User: The target is a DUF3858 domain-containing protein from Hymenobacter.

Target sequence: MATTAGHAQQSPAVAPADTARQLADTSNRSGYALGEVTTPESRLVKAYFPKSVNGFARSISFYYEHPEARPVPKVHTISVDKIRSMMVHEQYSETLVIGGKSLHLLAARLVDGPVELFNFAEARAVPLPIPIPGAALIPVLSIPYTNNRWFLRRGGELVEVKRSHFMEQLSQYLSTQPTLADRVRNNTEGYRYQDMVRIIGEYNQQQTAAGNTGN

Starting minibinder: GEVIMRLIKSEAIEMFKRFAELNGPDEKFLSKLRFARVEDKGRIYYDVIFPNKKIYDEFMDKLK

The predicted pose of the binder on its target:
């Protein structure tokens, strides 16, 4: 029973429409927004958290007062292992657990429904060797990109969809909608690894329309 | 015959960023390509050199 988050005594975060408008006006300027973290012990922490939480390694920074307040508020950190779930700026996230073992990944839920889709976005780079004629050393052009990892939850069981096994793994996972599964199996344009939000959204819609809301 | 795509730096970065986001790093496929930095009339280009049209077409399909 954790009913009292720290008292960031500037502006009440729980007030009605005026507070919501006020928070929207200020939160867009600092990269932080008022949100809630639920700990593994079911305690609530209401504070200003980063608006984007995808790609965070093992901890996130937060403030009990708006970061633009004066005097400048103290920054705090929290390990993702102390975050069971998080709601910030209308984005729901969880620290993922498979088989009772934490993955130490704070992932955003992008699709809610009979199947839930979670995304963990990783910053990565591809090195391209660019030889210069006559040079002894080969320079490298490093290409930054975002690598998405996809996780599905159905009936309380979470599984990662591996890029290397995508077509077989996902088509089997979605087999109760055979037309959709066939599109995935055949690598149909628009139904590929990067299209997971569309694929899972369509699956959930078709399952609900057919009355198959179970696992 | 080889197929050569001549790009300025920003074009090369965006094309391979898109490739990697769609396909992952795909080191096996990328190892089939060669790259060269070329200066022409004071401008810097990056040549992407495909060993044949089949590999070029395969690359373009992987960008879809």
């Amino acid at each position: 029973m954790a009913t009292t988050a720290g008292h960031a005594q500037q502006s009440p975060a729980v007030a009605p429409a005026d507070t919501a408008r006020q928070l929207a006006d200020t939160s867009n300027r600092s990269g932080y927004a008022l949100g809630e973290v639920t700990t593994p012990e079911s305690r609530l922490v209401k504070a200003y958290f980063p608006k984007s939480v995808n790609g965070f390694a093992r901890s996130i920074s937060f403030y009990y007062e708006h970061p633009e307040a004066r005097p400048v508020p103290k920054v705090h950190t929290i390990s993702v292992d102390k975050i069971r779930s998080m709601m910030v700026h209308e984005q729901y996230s969880e620290t993922l657990v498979i088989g009772g073992k934490s993955l130490h990944l704070l992932a955003a839920r992008l699709v809610d429904g009979p199947v839930e889709l979670f995304n963990f976005a990783e910053a990565r780079a591809v090195p391209l060797p660019i030889p210069i004629p006559g040079a002894a050393l080969i320079p490298v052009l490093s290409i930054p990109y975002t690598n998405n990892r996809w996780f599905l939850r159905r009936g309380g069981e979470l599984v990662e969809v591996k890029r290397s096994h995508f077509m077989e793994q996902l088509s089997q996972y979605l087999s109760t909608q055979p037309t959709l599964a066939d599109r995935v199996r055949n690598n149909t344009e628009g139904y590929r690894y990067q299209d997971m939000v569309r694929i899972i959204g369509e699956y959930n819609q078709q399952q609900t329309a057919a009355g198959n809301t179970g696992n | 015959g080889e197929v050569i795509m001549r790009l300025i730096k920003s074009e090369a970065i965006e094309m391979f960023k898109r490739f990697a986001e769609l396909n992952g790093p795909d080191e096996k496929f990328l190892s089939k390509l060669r790259f060269a930095r070329v200066e022409d009339k004071g401008r810097i280009y990056y040549d992407v050199i495909f060993p044949n049209k089949k590999i070029y077409d395969e690359f373009m399909d992987k960008l879809k």

Reply: Every structure and binding effect described here is computed, not measured.

User: What happens with p.Phe35Trp and p.Tyr46Ile, in the binder's second and third strands?

Reply: The variant ranks far lower than the start. Phe35 lies against target Leu128, Pro129 and Ile130, while the bulkier tryptophan keeps only Ile130. Tyr46 reaches target Ile130 and Leu141, but the shorter isoleucine makes no lasting contact. Either change could be responsible.

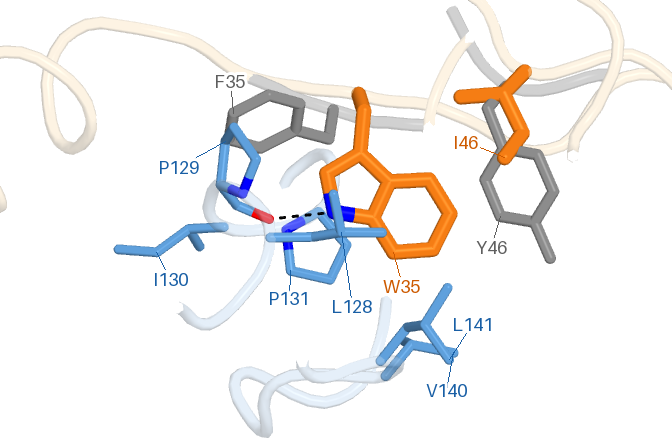
Changes p.Phe35Trp and p.Tyr46Ile near target Leu128, Ile130 and Leu141, with old side chains gray, new ones orange and target residues blue. These views use one predicted model apiece and draw its polar contacts as dashes; the description keeps to bonds found in a majority of the models.

User: And p.Phe35Leu alone?

Reply: It also ranks far lower. Leucine only grazes target Leu128, Ile130 and Ile132, and binder Tyr46 loses target Ile130. This greasy patch probably suits a broad, flat ring.

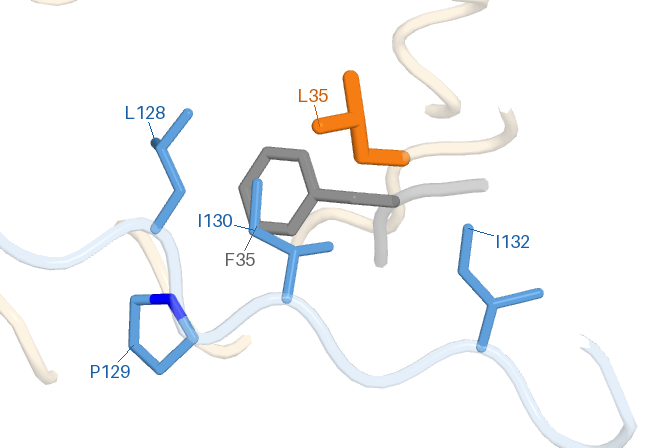
Change p.Phe35Leu near target Leu128, Pro129 and Ile130.

User: What about p.Arg37Tyr, further along that strand?

Reply: The ranking hardly moves. Arginine skims target Ile130 and Pro131, whereas tyrosine meets Ile132 and forms a backbone-to-backbone hydrogen bond with Pro131. That bond needs no particular side chain, and the starting design stays.

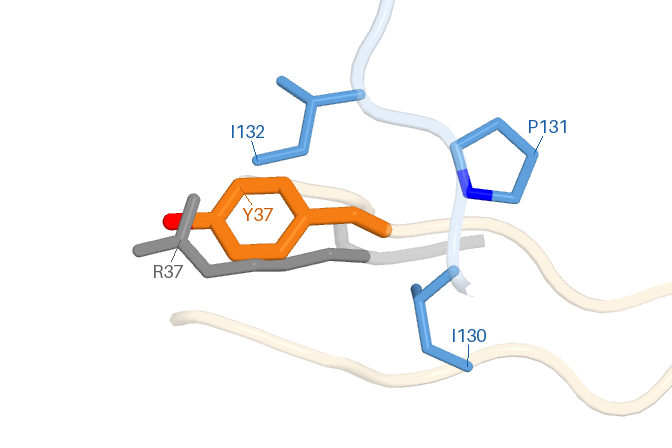
Change p.Arg37Tyr beside target Ile130, Pro131 and Ile132.

User: How do p.Glu21Lys and p.Asn23Ser fare, in the first helix?

Reply: Together they rank far lower. Glu21 rests on target Tyr145 and hydrogen-bonds to the Thr146 backbone; lysine loses both. Position 23 just brushes target Arg163 either way. Losing glutamate's hydrogen-bond acceptor is a plausible cause, though the changes are not separated.

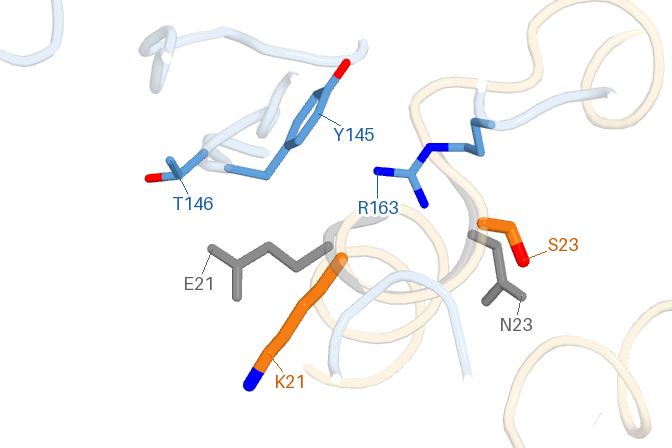
Changes p.Glu21Lys and p.Asn23Ser near target Tyr145, Thr146 and Arg163.

User: What does p.Ala20Phe do in the same helix?

Reply: This variant ranks higher and becomes the best design so far. Alanine reaches only target Tyr145, while phenylalanine also spans Val126 and Ile143, probably burying nonpolar surface that a methyl group leaves open. Binder Lys9 and Ile13 also gain contact with target Leu141.

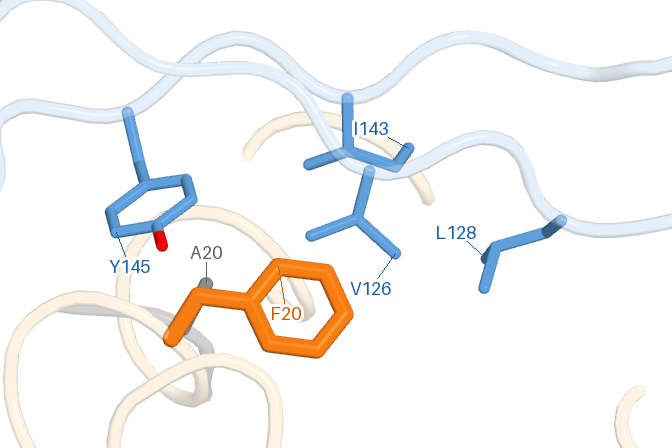
Change p.Ala20Phe among target Val126, Ile143 and Tyr145.

User: With Phe20 in place, what about p.Lys17Trp, one helical turn earlier?

Reply: It ranks far lower. Lysine lies along target Tyr145, but tryptophan only glances off Ile143 and Pro144. The binder shifts, and its Glu21 loses target Tyr145 and the Thr146 hydrogen bond. The rigid rings may not fit where a flexible chain does.

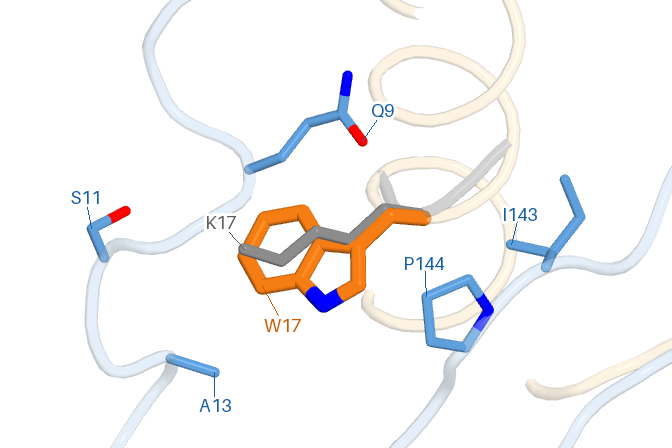
Change p.Lys17Trp near target Ile143 and Pro144, with the old binder laid onto the new pose.

User: And p.Ile13Thr, another turn back?

Reply: It ranks about level with the best design so far. Isoleucine touches target Leu141 and Ile143, and the smaller, more polar threonine keeps just Ile143. The Leu141 contact seems dispensable here, but Ile13 stays.

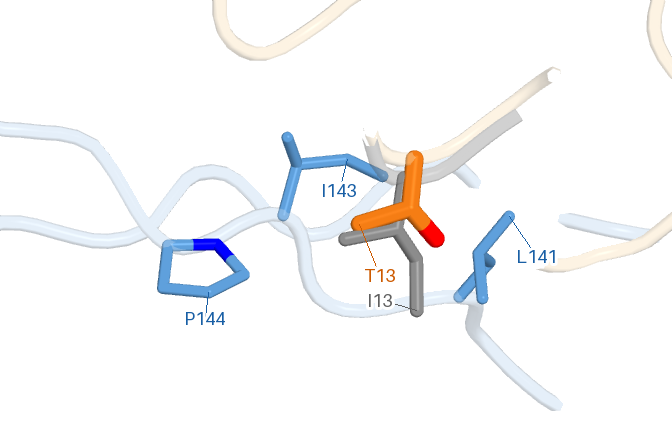
Change p.Ile13Thr beside target Leu141 and Ile143.

User: Does p.Lys64Asn, at the binder's C-terminus, matter?

Reply: The ranking is essentially unchanged. Both residues hydrogen-bond to target Arg192 through their backbone, which probably explains why the side chain matters little.

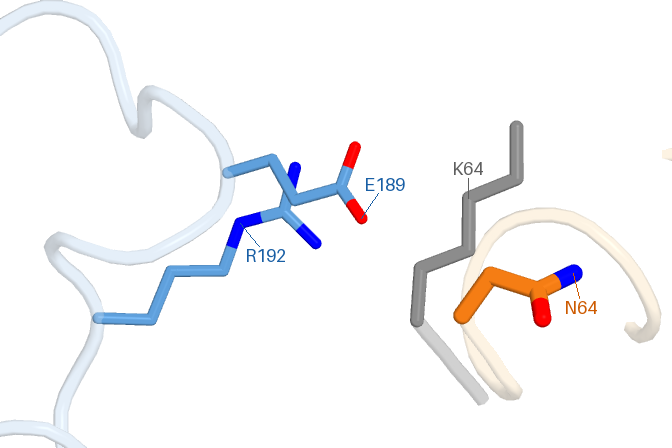
Change p.Lys64Asn near target Glu189 and Arg192.

User: What about p.Phe16Tyr with p.Lys17Arg, in the first helix?

Reply: The pair ranks about the same and is not kept. Tyrosine preserves phenylalanine's contacts with target Leu128 and Ile143, and arginine, long and flexible like lysine, stays on target Tyr145. Gains and losses elsewhere may offset each other.

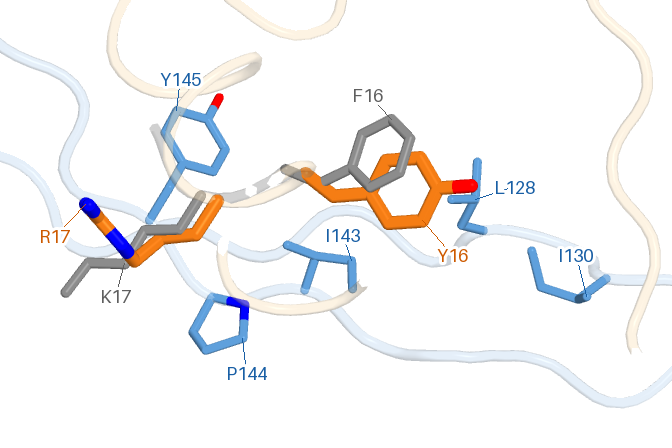
Changes p.Phe16Tyr and p.Lys17Arg near target Leu128, Ile143 and Tyr145.

User: And p.Lys41Gly, in a binder loop?

Reply: It makes no real difference to the ranking. Neither residue has a persistent contact with the target, although binder Ile13 loses target Ile143.

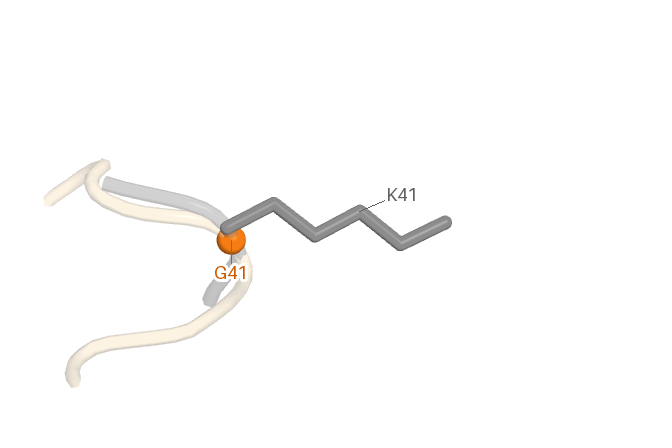
Change p.Lys41Gly, with no target residue close enough to draw.

User: What if p.Lys17Arg comes with p.Lys64Leu?

Reply: The result is roughly a tie. Arginine again takes over lysine's place on target Tyr145. Leu64 gives up the backbone hydrogen bond to target Arg192, while binder Arg37 gains one with target Pro131. Neither change is adopted.

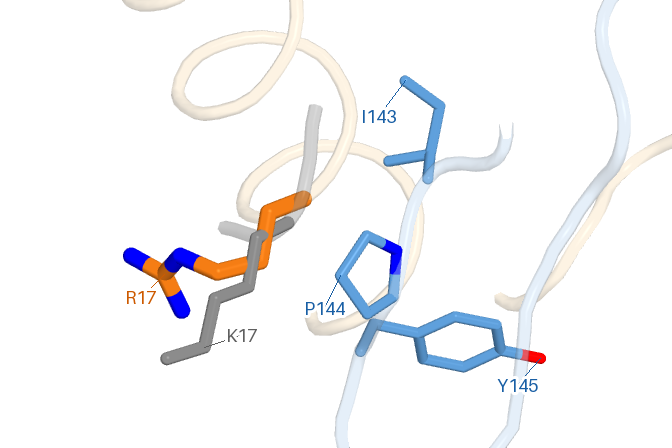
Change p.Lys17Arg beside target Ile143, Pro144 and Tyr145.

User: How about p.Pro25Ala, in the loop after the first helix?

Reply: The variant holds about the same rank. Proline and alanine both sit at the fringe of target Val126 and Tyr145, so the proline ring appears to contribute little.

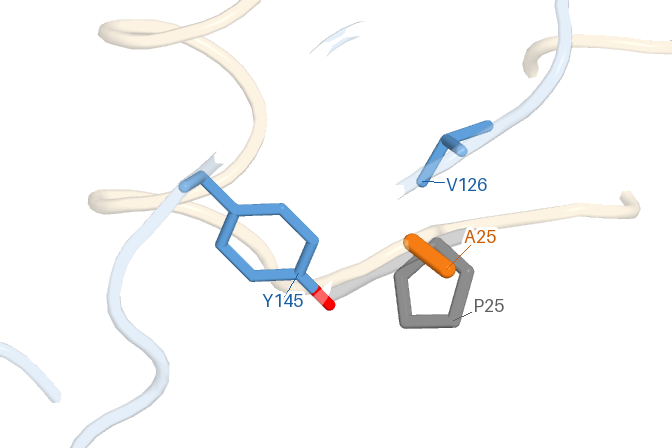
Change p.Pro25Ala near target Val126 and Tyr145.

User: And p.Lys9Pro, early in that helix?

Reply: Again the ranking barely changes. Lysine's contact with target Leu141 disappears, and proline makes none of its own. Proline often disrupts helices, but may be tolerated this near the beginning of one.

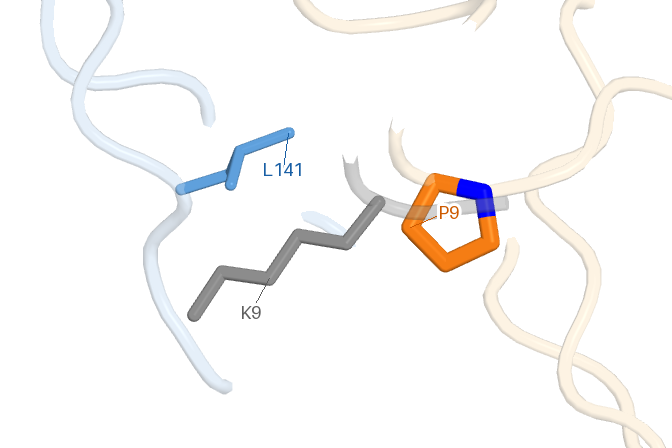
Change p.Lys9Pro near target Leu141.

User: How does p.Phe35Leu fare now that Phe20 is present?

Reply: It ranks far lower here too. This time leucine touches target Leu128 and Ile130 just as phenylalanine does, so the contacts do not explain the drop.

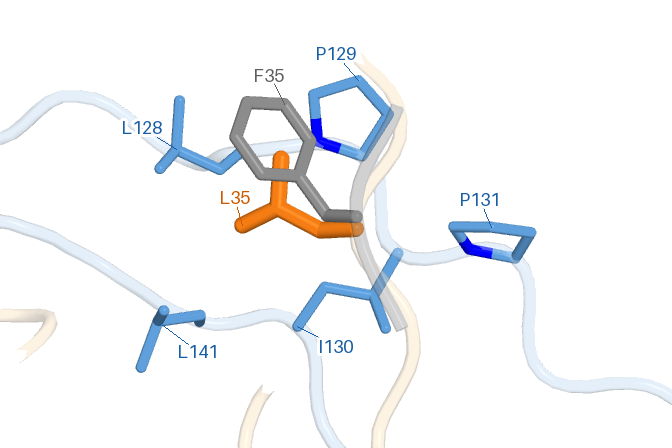
Change p.Phe35Leu beside target Leu128 and Ile130.

User: What about p.Phe35Gln?

Reply: Glutamine ranks lower. It keeps target Leu128 but loses Ile130, as does binder Tyr46, and binder Glu21 loses its bond to target Thr146. Since nonpolar leucine falls further, phenylalanine's shape probably matters beyond its greasiness.

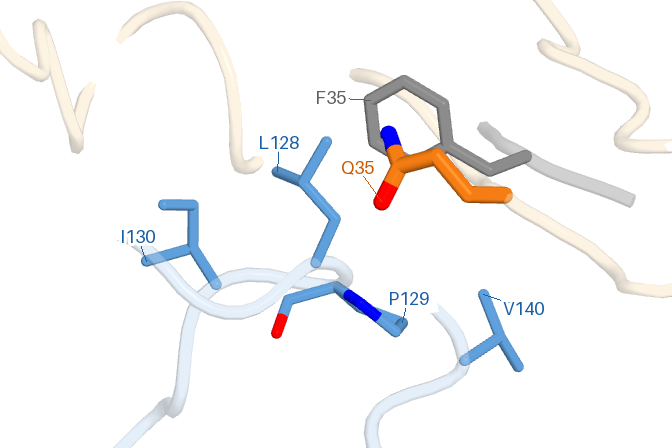
Change p.Phe35Gln near target Leu128 and Ile130.

User: What do p.Ala12Phe and p.Leu22Asn do, both in the first helix?

Reply: They rank far higher, and both carry forward into the best design so far. Ala12 scarcely reaches target Leu141 and Ile143, whereas phenylalanine nestles against both, plus Leu128 and Ile130. Asn22 keeps leucine's backbone hydrogen bond to target Arg163 and its contact with Gln194. Filling the hydrophobic patch is the likelier explanation, but neither change is tested alone.

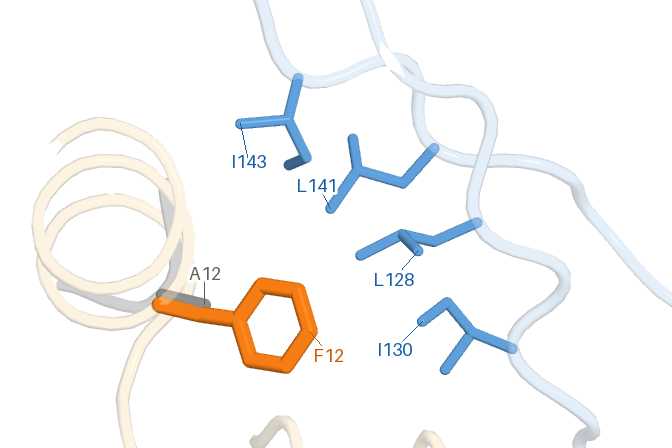
Change p.Ala12Phe among target Leu128, Ile130, Leu141 and Ile143.

User: From there, what about p.Glu21Pro with p.Asp61Ile, in the first and third helices?

Reply: That combination ranks far lower. Proline still touches target Tyr145 and gains Gln194 and a backbone bond to Arg163, but loses glutamate's hydrogen bond to Thr146. Isoleucine keeps a backbone bond to target Arg192 but cannot form aspartate's salt bridge. Binder Lys17 also leaves target Tyr145, and binder Lys64 loses its salt bridge to target Glu189. The loss of either carboxylate, or helix strain from proline, could be the cause.

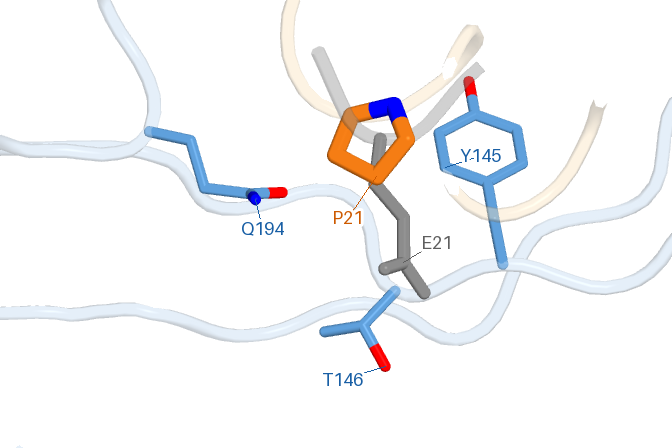
Change p.Glu21Pro near target Tyr145, Thr146 and Gln194.

User: And p.Val38Met, in the second strand?

Reply: It ranks about equally, so valine stays. Both nonpolar side chains rest against target Pro133, and methionine's extra length finds no new partner.

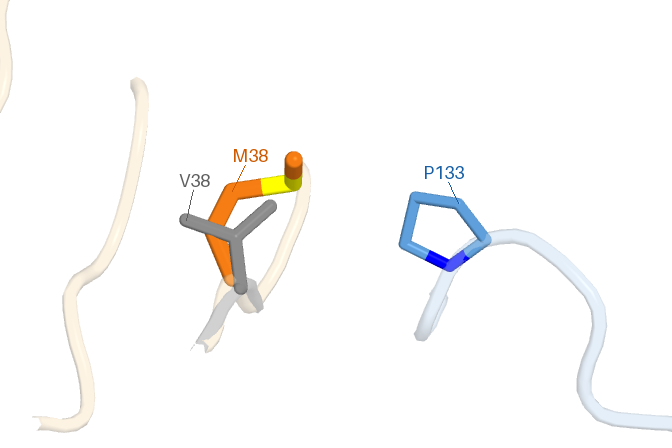
Change p.Val38Met beside target Pro133.

User: Which design is best overall?

Reply: The one combining p.Ala12Phe, p.Ala20Phe and p.Leu22Asn, which ranks far higher than the start and has a confidently predicted interface.

Its sequence is: GEVIMRLIKSEFIEMFKRFFENNGPDEKFLSKLRFARVEDKGRIYYDVIFPNKKIYDEFMDKLK

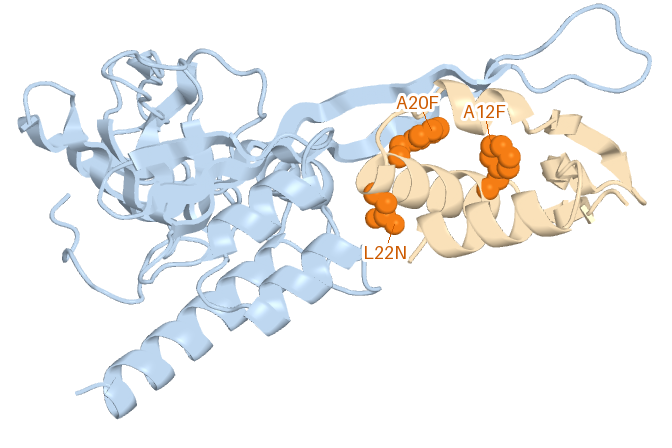
The final complex, with the target pale blue, the binder pale orange and side chains that differ from the start as orange spheres.

User: What does this target want from a binder?

Reply: The predictions favor aromatic cover for the target's hydrophobic strands. Binder Phe12, Phe16 and Phe20 line one helix face over target Val126, Leu128, Ile130, Leu141, Ile143 and Tyr145, while binder Phe35 and Tyr46 close in around target Ile130. Tyrosine appears acceptable at binder position 16, and position 17 suits a long, flexible lysine or arginine against target Tyr145.

Around that core, the predictions favor keeping binder Glu21 for the target's Thr146 backbone and binder Asp61 for target Arg192, though both are only replaced alongside other changes. Binder residues 22 and 37 bond through their backbones to target Arg163 and Pro131. Binder positions 9, 13, 25, 37, 38, 41 and 64 tolerate the substitutions tried, without clear gain.

The changes to avoid are leucine or glutamine at binder position 35 and tryptophan at 17, with caution also over removing those carboxylates or replacing Phe35 and Tyr46 together.